# Mutating a nanobody against Rof

The target is Rof, a transcriptional antiterminator from Pseudomonadota.

Target sequence: MIAGGAYQPIACAQHERLEFAVLRRIPLWLHYLAEDGQEHEASVMPLDVQTRQSGEWLVMRYADGSTGELRLDHLQYFEERPSAGGSDKI

Starting nanobody, numbered sequentially along the chain: QVQLQESGGGLVQAGGSLRLSCAASGSASIIKVMGWYRQAPGKEREFVAAIARSGITDYADSVKGRFTISRDNAKNTVYLQMNSLKPEDTAVYYCAVLTTRSYQPVYWGQGTQVTVSS

Structure prediction before any mutation:
């Protein structure tokens, strides 16, 4: 029984995009499929990308300051987005 | 622990060139992304350029076409070739690296001064 339980690593290029975002301190806009079967969206600051025995993970900080982790095969889409309130051109 | 040592800074006239180096040493951590930030007096530290182990690069708009980042994976060393330098490039340049260490994934160097006179 493989359906729904087997995950594939994301493409190497996408993995590197996440790593760049960590070093550049660029917020990400994420779309991911949660355990409830619904798509969720969040703006996060990426803190690390880790390889673990269980897969590959994004460590991130939410807007409220809390931290979370997302296994990369649950991430459906992301893009680099500077925050509207983050005036890094200061 | 990872130690970063920048070198190659100095004083140069506008239009000139400098090459910065940053060597990473210490524990046997894998260095995933290496890059450069800079901070001018009275300003926030800003991104300059980064390079992945694969060789893919990213640049701040203000330096595109003038600066070239490269790395030597065998030496864990990143380079920044800075051409067509402007007085606005005057800053302390900091090396930054993303490592495989979960506890502290990003390390920073102590910085090297670049001064561009007009």
């Amino acid at each position: 029984m493989i359906a729904g339980g087997a995950y594939q690593p994301i493409a190497c290029a996408q993995h590197e995009r996440l790593e760049f975002a960590v070093l550049r301190r660029i917020p990400l806009w994420l779309h991911y499929l949660a355990e409830d079967g619904q798509e969720h969206e969040a703006s996060v600051m990426p803190l690390d990308v880790q390889t673990r025995q269980s897969g590959e993970w994004l460590v991130m900080r939410y807007a409220d300051g809390s931290t979370g982790e997302l296994r990369l095969d649950h991430l459906q889409y992301f893009e680099e987005r500077p925050s509207a309130g983050g005036s890094d051109k200061i | 622990q990872v130690q970063l040592q920048e070198s190659g800074g100095g004083l140069v006239q506008a239009g000139g060139s400098l090459r910065l180096s940053c060597a990473a040493s210490g524990s046997a951590s894998i260095i995933k992304v290496m890059g450069w930030y800079r901070q001018a007096p009275g300003k926030e530290r800003e991104f300059v350029a980064a390079i992945a182990r694969s060789g893919i690069t990213d640049y701040a708009d203000s330096v595109k076409g003038r600066f070239t980042i490269s790395r030597d994976n065998a030496k864990n060393t990143v380079y920044l070739q800075m051409n067509s330098l402007k007085p606005e490039d005057t800053a302390v340049y900091y090396c930054a690296v993303l490592t495989t260490r979960s506890y502290q994934p990003v390390y920073w160097g102590q910085g090297t001064q670049v001064t561009v006179s007009s």

Every structure and binding outcome here is a computer prediction, not a measurement.

## I56T and T100S

The binder's Ile56, in CDR2, rests against Rof's Phe20, while Thr100 in CDR3 has no stable contact. Keep or toss these mutations?

Prediction: Keep; binding improves, and this becomes the working design.

Thr56 still meets Phe20 and adds a hydrogen bond to Rof's Glu16. Ser100 makes no lasting contact. Threonine's pairing of a methyl and a hydroxyl probably suits these two neighbors, though neither mutation is tested alone.

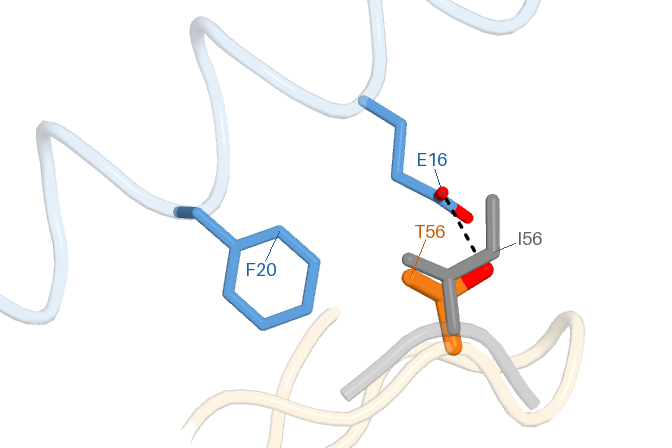
I56T beside Rof's Glu16 and Phe20, with the old side chain gray, the new one orange and target residues blue. Dashes in these pictures mark polar contacts in a single prediction; a bond that most other predictions lack is treated as absent in the text.

## P105V

Pro105 in CDR3 lies against Rof's Asp48. Is a valine variant worth pursuing?

Prediction: No, it binds worse.

Val105 also touches Asp48, and the binder's Lys32 gains a salt bridge to that residue, so the contacts don't explain the decline. Losing proline's restraint on the loop may play a part.

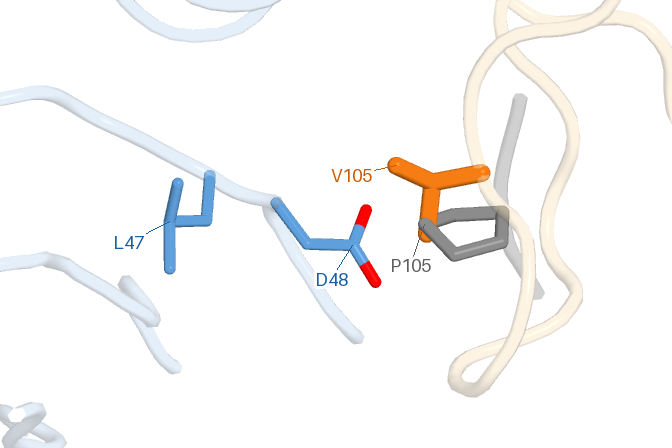
P105V with Rof's Leu47 and Asp48.

## I51L and S102A

Ile51 in CDR2 grazes Rof's Phe20, and Ser102 in CDR3 has a backbone hydrogen bond with Rof's Gln50. Does changing them cost any binding?

Prediction: Yes, a great deal, so the working design stands.

Both contacts survive, leaving this large loss without a clear explanation.

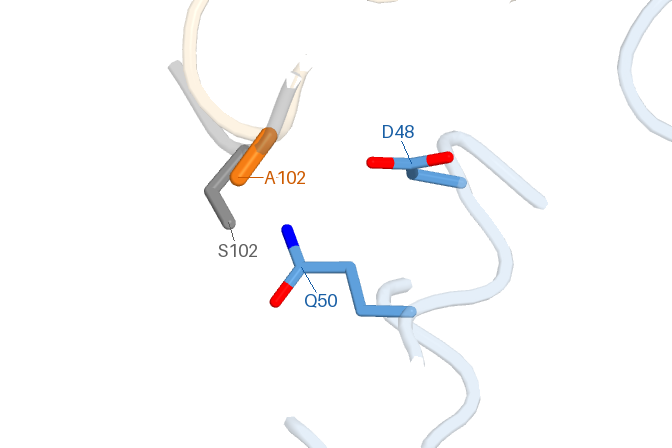
S102A with Rof's Asp48 and Gln50.

## S54Y, V97F and T99Q

Ser54 in CDR2 hydrogen bonds to Rof's Glu16. In CDR3, Val97 and Thr99 brush Rof's Leu23 and Asp48, respectively. Keep or toss three larger side chains?

Prediction: Toss; binding worsens.

Tyr54 only skims Glu16, and Phe97 and Gln99 find no stable partners. The binder's Val106 gains contact with Leu23, but its Tyr37 loses a hydrogen bond to the backbone of Rof's Arg24. One plausible problem is that tyrosine holds its hydroxyl too far out to replace serine's.

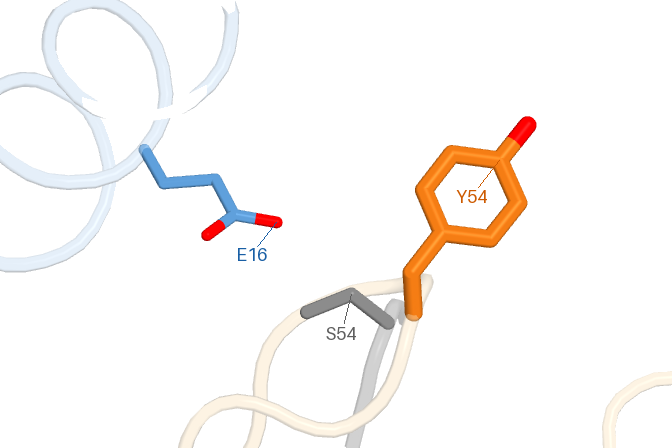
S54Y with Rof's Glu16.

## V33N, R101F and P105D

Val33 in CDR1 nestles among Rof's Glu19, Phe20 and Leu23. In CDR3, Arg101 lightly touches Rof's Asp48 and Pro105 sits against it. Is this variant worth pursuing?

Prediction: No, it binds far worse.

The complex has no reliable modelled arrangement. Asparagine would bring a polar group into a largely greasy patch, and Asp105 would face another negative charge. Either could hurt.

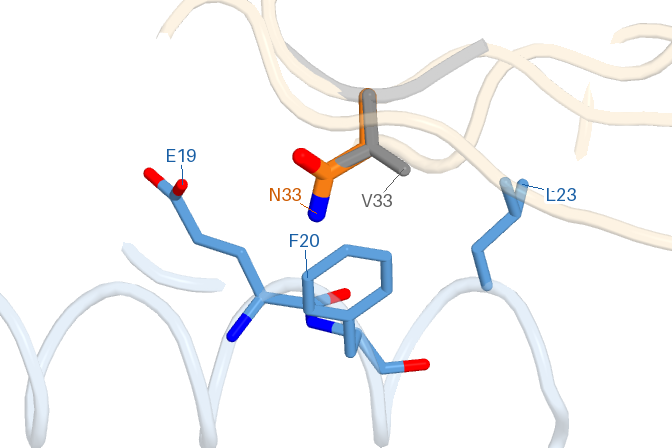
V33N laid onto the working design's pose, with Rof's Glu19, Phe20 and Leu23.

## G35S, L98F and S102G

The binder's Gly35 sits at the edge of Rof's Leu23. In CDR3, Leu98 contacts Rof's Glu19 and Val22, and Ser102 has its backbone bond with Gln50. Do these mutations cost anything?

Prediction: Yes, binding weakens, and they are dropped.

Phe98 extends to Rof's Val49, Ser35 stays peripheral, and Gly102 loses the Gln50 bond. The binder's Lys32 and Tyr37 also lose hydrogen bonds to the target backbone. These losses may outweigh the gains, which include a salt bridge from Lys32 to Glu19.

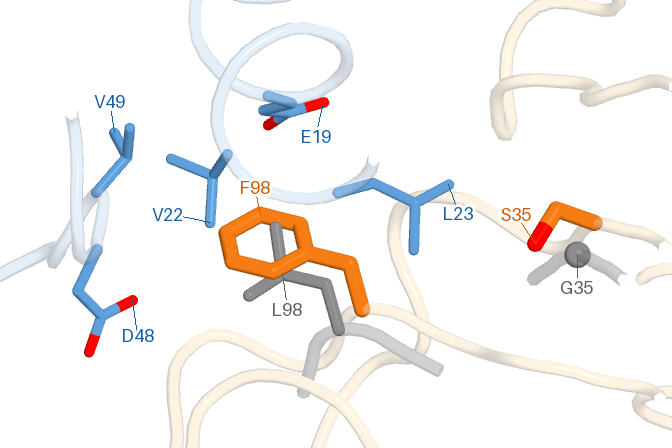
L98F and G35S with Rof's Glu19, Val22, Leu23, Asp48 and Val49.

## T56I, S102L and P105R

The binder's Thr56 spans Rof's Glu16 and Phe20, Ser102 bonds with Gln50, and Pro105 meets Asp48. Keep or toss?

Prediction: Toss; binding falls sharply.

The nanobody can't be placed with confidence. Isoleucine lacks the hydroxyl that bonds to Glu16, but the starting design manages with it, so the CDR3 mutations probably contribute. A positive charge near Asp48 is not enough to rescue this combination.

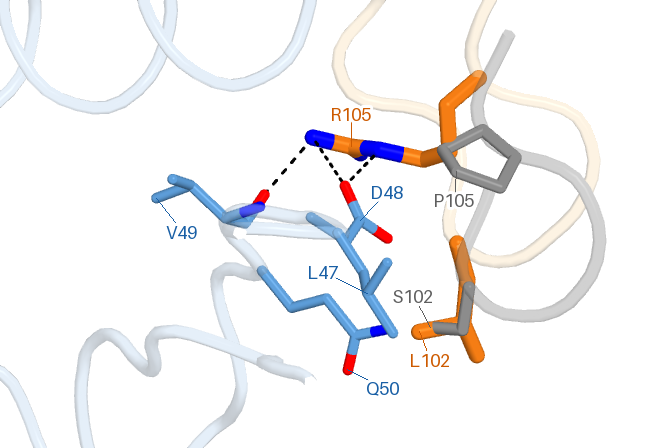
P105R and S102L with Rof's Leu47, Asp48, Val49 and Gln50.

## V33M, A52D and S102T

The binder's Val33 touches Rof's Glu19, Phe20 and Leu23, Ala52 in CDR2 tucks against Glu16 and Phe20, and Ser102 bonds with Gln50. Is this trio worth pursuing?

Prediction: No, it binds much worse.

No dependable pose emerges. Asp52 would likely repel Glu16, and methionine may be too long for valine's niche.

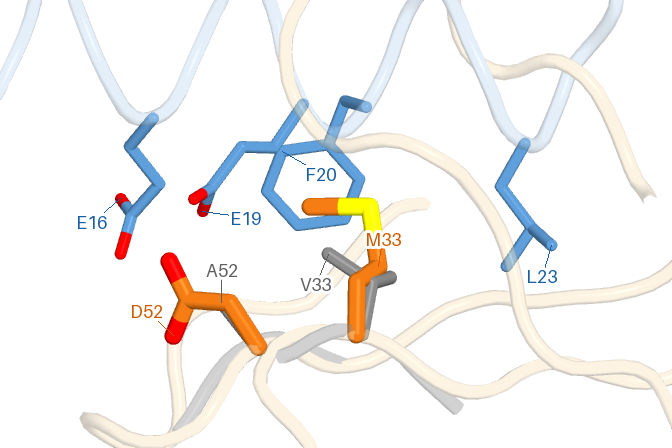
V33M and A52D laid onto the working design's pose, with Rof's Glu16, Glu19, Phe20 and Leu23.

## A52T, L98Y and P105Y

The binder's Ala52 lies against Rof's Glu16 and Phe20, Leu98 against Glu19 and Val22, and Pro105 against Asp48. Does enlarging all three cost any binding?

Prediction: No, it gains binding, and this is the new working design.

Thr52 adds a hydrogen bond to Glu16. Tyr98 keeps leucine's contacts, reaches Rof's Leu23, and hydrogen bonds to Asp48 and the Val49 backbone. Tyr105 covers Rof's Leu47 and Asp48. The binder's Ser100 and Lys32 now engage Asp48 too, although Tyr37 loses its bond to Rof's Arg24.

Hydroxyls probably suit these acidic patches, and Tyr98 makes bonds that the earlier phenylalanine side chain cannot. The credit still belongs to the set.

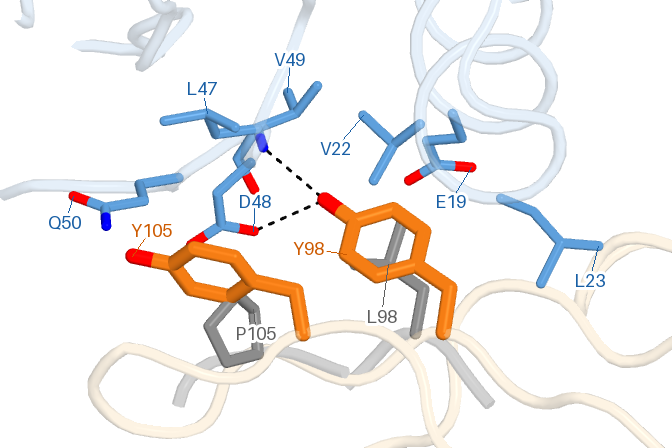
L98Y and P105Y with Rof's Glu19, Val22, Leu23 and Leu47 through Gln50.

## V97W and S100Y

In CDR3, Val97 has only a glancing contact with Rof's Leu23, while Ser100 hydrogen bonds to Asp48. Keep or toss two aromatic replacements?

Prediction: Toss; binding is far weaker.

The model settles on no convincing complex. Tryptophan may crowd the base of the loop, and tyrosine is unlikely to put its hydroxyl where serine does.

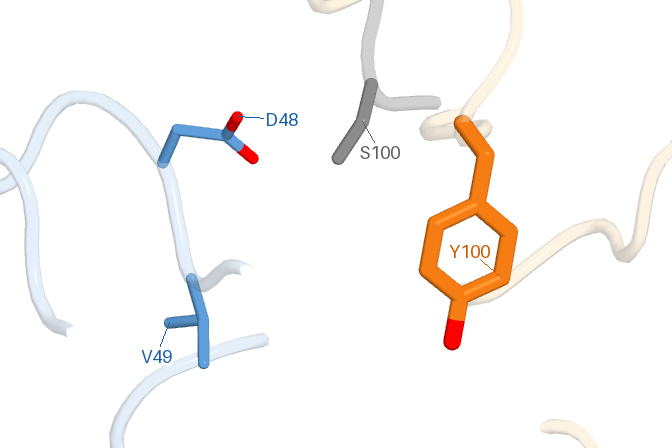
S100Y with Rof's Asp48 and Val49.

## T56V and Y98L

The binder's Thr56 bonds to Rof's Glu16 and touches Phe20. Tyr98 links the helix carrying Glu19, Val22 and Leu23 to the strand carrying Asp48 and Val49. Is this variant worth pursuing?

Prediction: No, it binds far worse.

Its placement on Rof is uncertain. Valine has nearly threonine's shape, and leucine serves at 98 in earlier designs, but together they remove the hydroxyls bonding to both acidic patches. That is the likeliest cause.

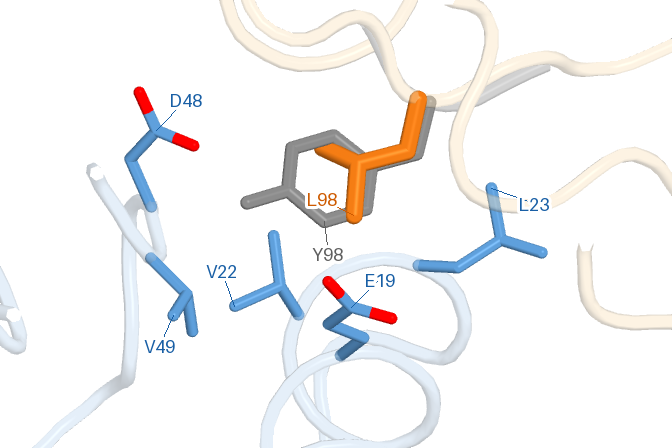
Y98L with Rof's Glu19, Val22, Leu23, Asp48 and Val49.

## G35N and V97L

The binder's Gly35 and Val97 both make only faint contact with Rof's Leu23. Does growing them cost anything?

Prediction: Yes, a lot of binding, so neither is kept.

There is no trustworthy pose to inspect. Both positions lie close to the nanobody's core, where extra bulk may disturb the binding surface.

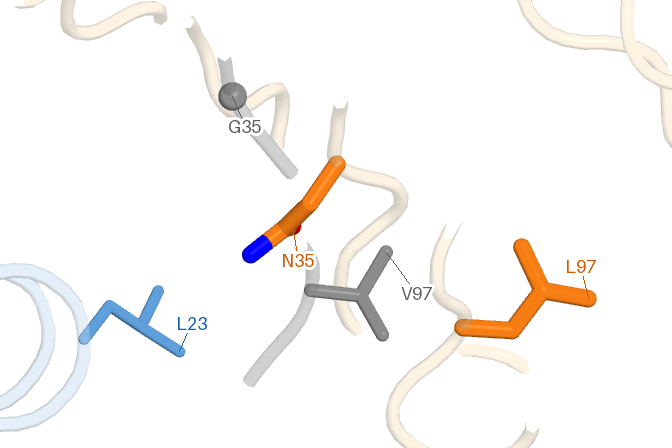
G35N and V97L with Rof's Leu23.

## D58Q

Asp58 in CDR2 leans on Rof's Phe20 and forms a salt bridge with Arg24. Keep or toss a neutral glutamine?

Prediction: Keep; binding improves, and D58Q joins the working design.

Gln58 retains Phe20 and hydrogen bonds to Arg24. In the framework, Tyr37 and Trp108 pick up Rof's Ile90, and Phe47 meets Rof's Asp88. This mutation stands alone, so it earns the credit. Glutamine's longer reach may fit better, and shedding a negative charge may ease the approach of Asp88.

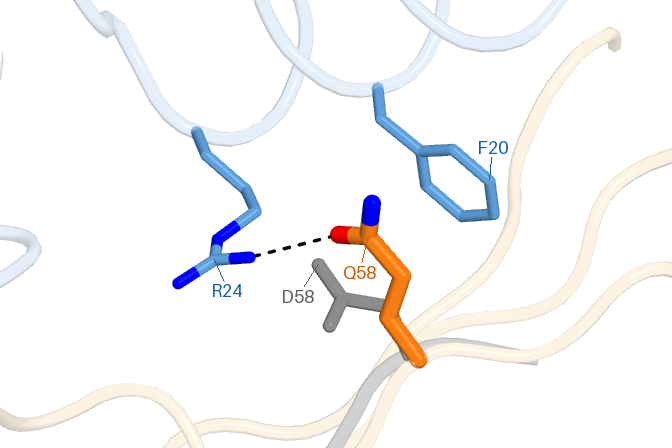
D58Q with Rof's Phe20 and Arg24.

## I30G and R101G

Neither Ile30 in CDR1 nor Arg101 in CDR3 consistently touches Rof. Is a double glycine variant worth pursuing?

Prediction: Not for binding; it's about the same, and the working design stays.

The glycines make no stable contacts either, suggesting that these side chains contribute little.

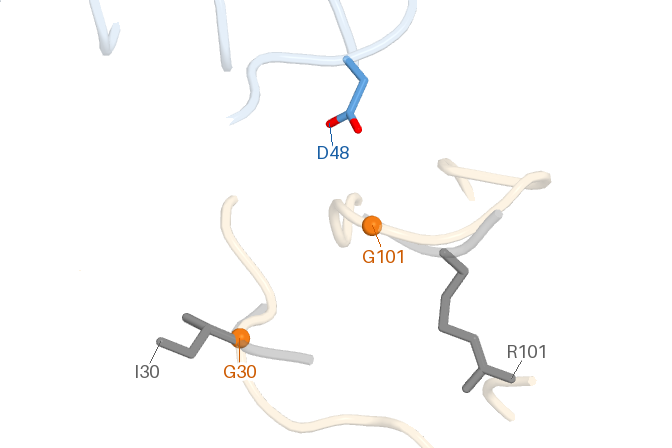
R101G and I30G with Rof's Asp48.

## T57A and V106I

Thr57 in CDR2 just brushes Rof's Phe20, and Val106 in CDR3 rests on Leu23. Do these mutations cost any binding?

Prediction: No real cost; binding holds, but with no gain they aren't carried forward.

Both contacts persist. Position 57 appears peripheral, and isoleucine seems to offer Leu23 much the same greasy surface as valine.

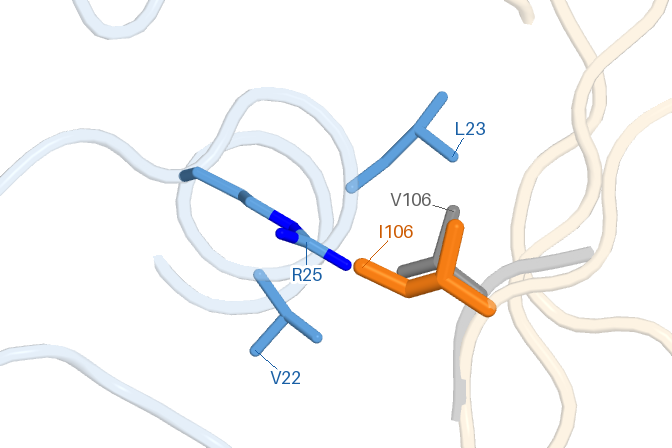
V106I with Rof's Val22, Leu23 and Arg25.

## T56L, A96K and Y98W

The binder's Thr56 bonds to Rof's Glu16, Ala96 grazes Leu23, and Tyr98 bonds to Asp48 and the Val49 backbone. Keep or toss?

Prediction: Toss; binding drops steeply.

Leu56 and Trp98 preserve the packing but lose those hydrogen bonds, and the binder's Ser100 and Tyr105 let go of Asp48. Lys96 gains a bond to Leu23's backbone, and the binder's Tyr37 one to Rof's Asp88. These apparently can't replace the polar network around Glu16 and Asp48.

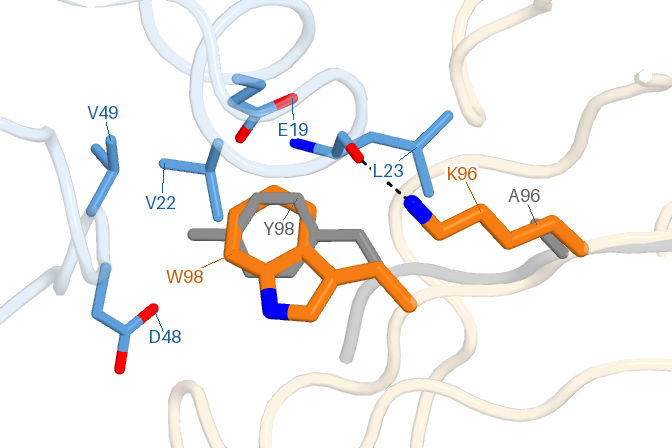
Y98W and A96K with Rof's Glu19, Val22, Leu23, Asp48 and Val49.

## M34Q and A50L

Met34 in CDR1 is marginally in touch with Rof's Leu23, and Ala50 in CDR2 sits against Phe20. Is this pair worth pursuing?

Prediction: No, it binds worse.

Leu50 spreads onto Rof's Leu23 and Arg24, while Gln34 has no stable contact. Farther off, the binder's Ser100 loses Rof's Asp48, and Tyr105 loses Leu47. Leucine may nudge the partners apart, or glutamine may unsettle a position usually buried in nanobodies.

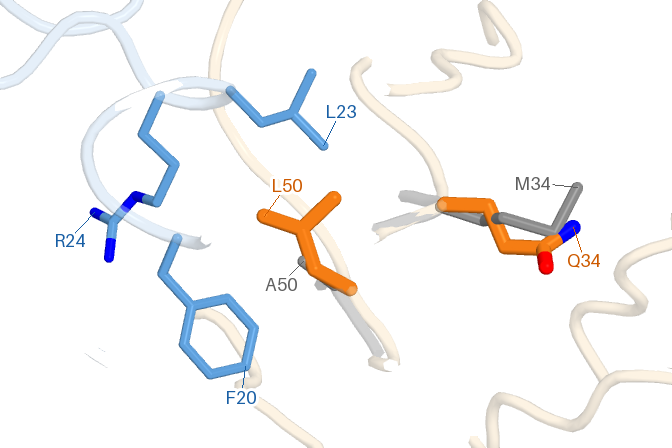
A50L and M34Q with Rof's Phe20, Leu23 and Arg24.

## G35V, T56N and T57Q

The binder's Gly35 and Thr57 skim Rof's Leu23 and Phe20, respectively, while Thr56 bonds to Glu16 and touches Phe20. Does this set cost anything?

Prediction: Yes, much of the binding is lost, and the working design stays.

All three positions keep their contacts, including the Glu16 bond, but the pose shifts. CDR3 finds new hydrogen bonds, while the binder's Val33 leaves Rof's Glu19 and Phe20, and Lys32 loses the Val49 backbone. Added bulk at 35 is one possible trigger.

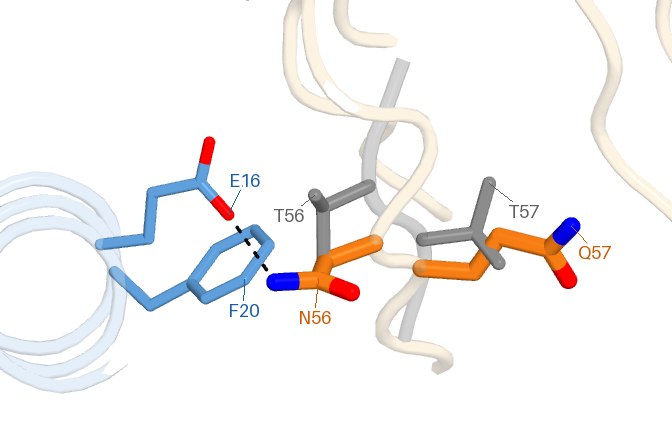
T56N and T57Q with Rof's Glu16 and Phe20.

## The final design

The best design carries A52T, I56T, D58Q, L98Y, T100S and P105Y. It is predicted to bind far better than the start, with a confidently modelled interface.

Final sequence: QVQLQESGGGLVQAGGSLRLSCAASGSASIIKVMGWYRQAPGKEREFVAAITRSGTTQYADSVKGRFTISRDNAKNTVYLQMNSLKPEDTAVYYCAVYTSRSYQYVYWGQGTQVTVSS

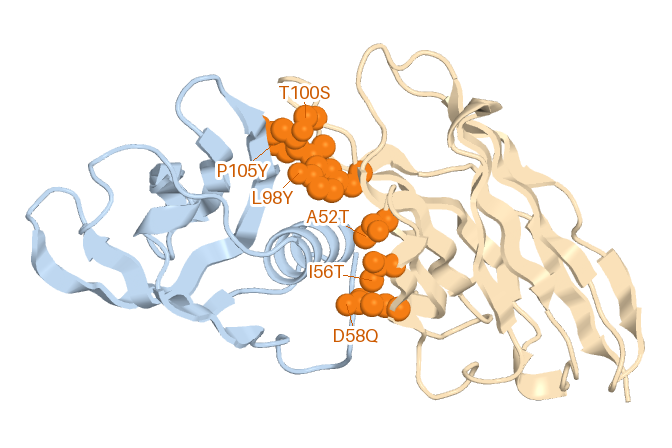
The final complex, with Rof pale blue, the nanobody pale orange and the side chains that differ from the start as orange spheres.

## What Rof wants from a binder

Along Rof's helix, the predictions favor short hydroxyl side chains around Glu16, supplied by the binder's Thr52, Ser54 and Thr56. The greasy Phe20 and Leu23 surface takes compact nonpolar residues: Val33, Ala50, and valine or isoleucine at 106. At binder position 58, glutamine is preferred to aspartate, even opposite Rof's Arg24.

At Rof's strand, the favored arrangement has the binder's Tyr98 bridging from the helix to Asp48 and Val49. Ser100 also bonds to Asp48, Lys32 holds the Val49 backbone, and Tyr105 covers Leu47 and Asp48. Framework residues 37, 44, 47 and 108 add contacts with Rof's tail, from Asp88 to Ile90.

The predictions disfavor designs that remove those hydroxyls, put acids beside Rof's Glu16 or Asp48, enlarge binder positions 33, 35, 50 or 97, or replace Ser102. These warnings come from combined mutations, so each is tentative. Binder positions 30, 57 and 101 appear to tolerate smaller side chains.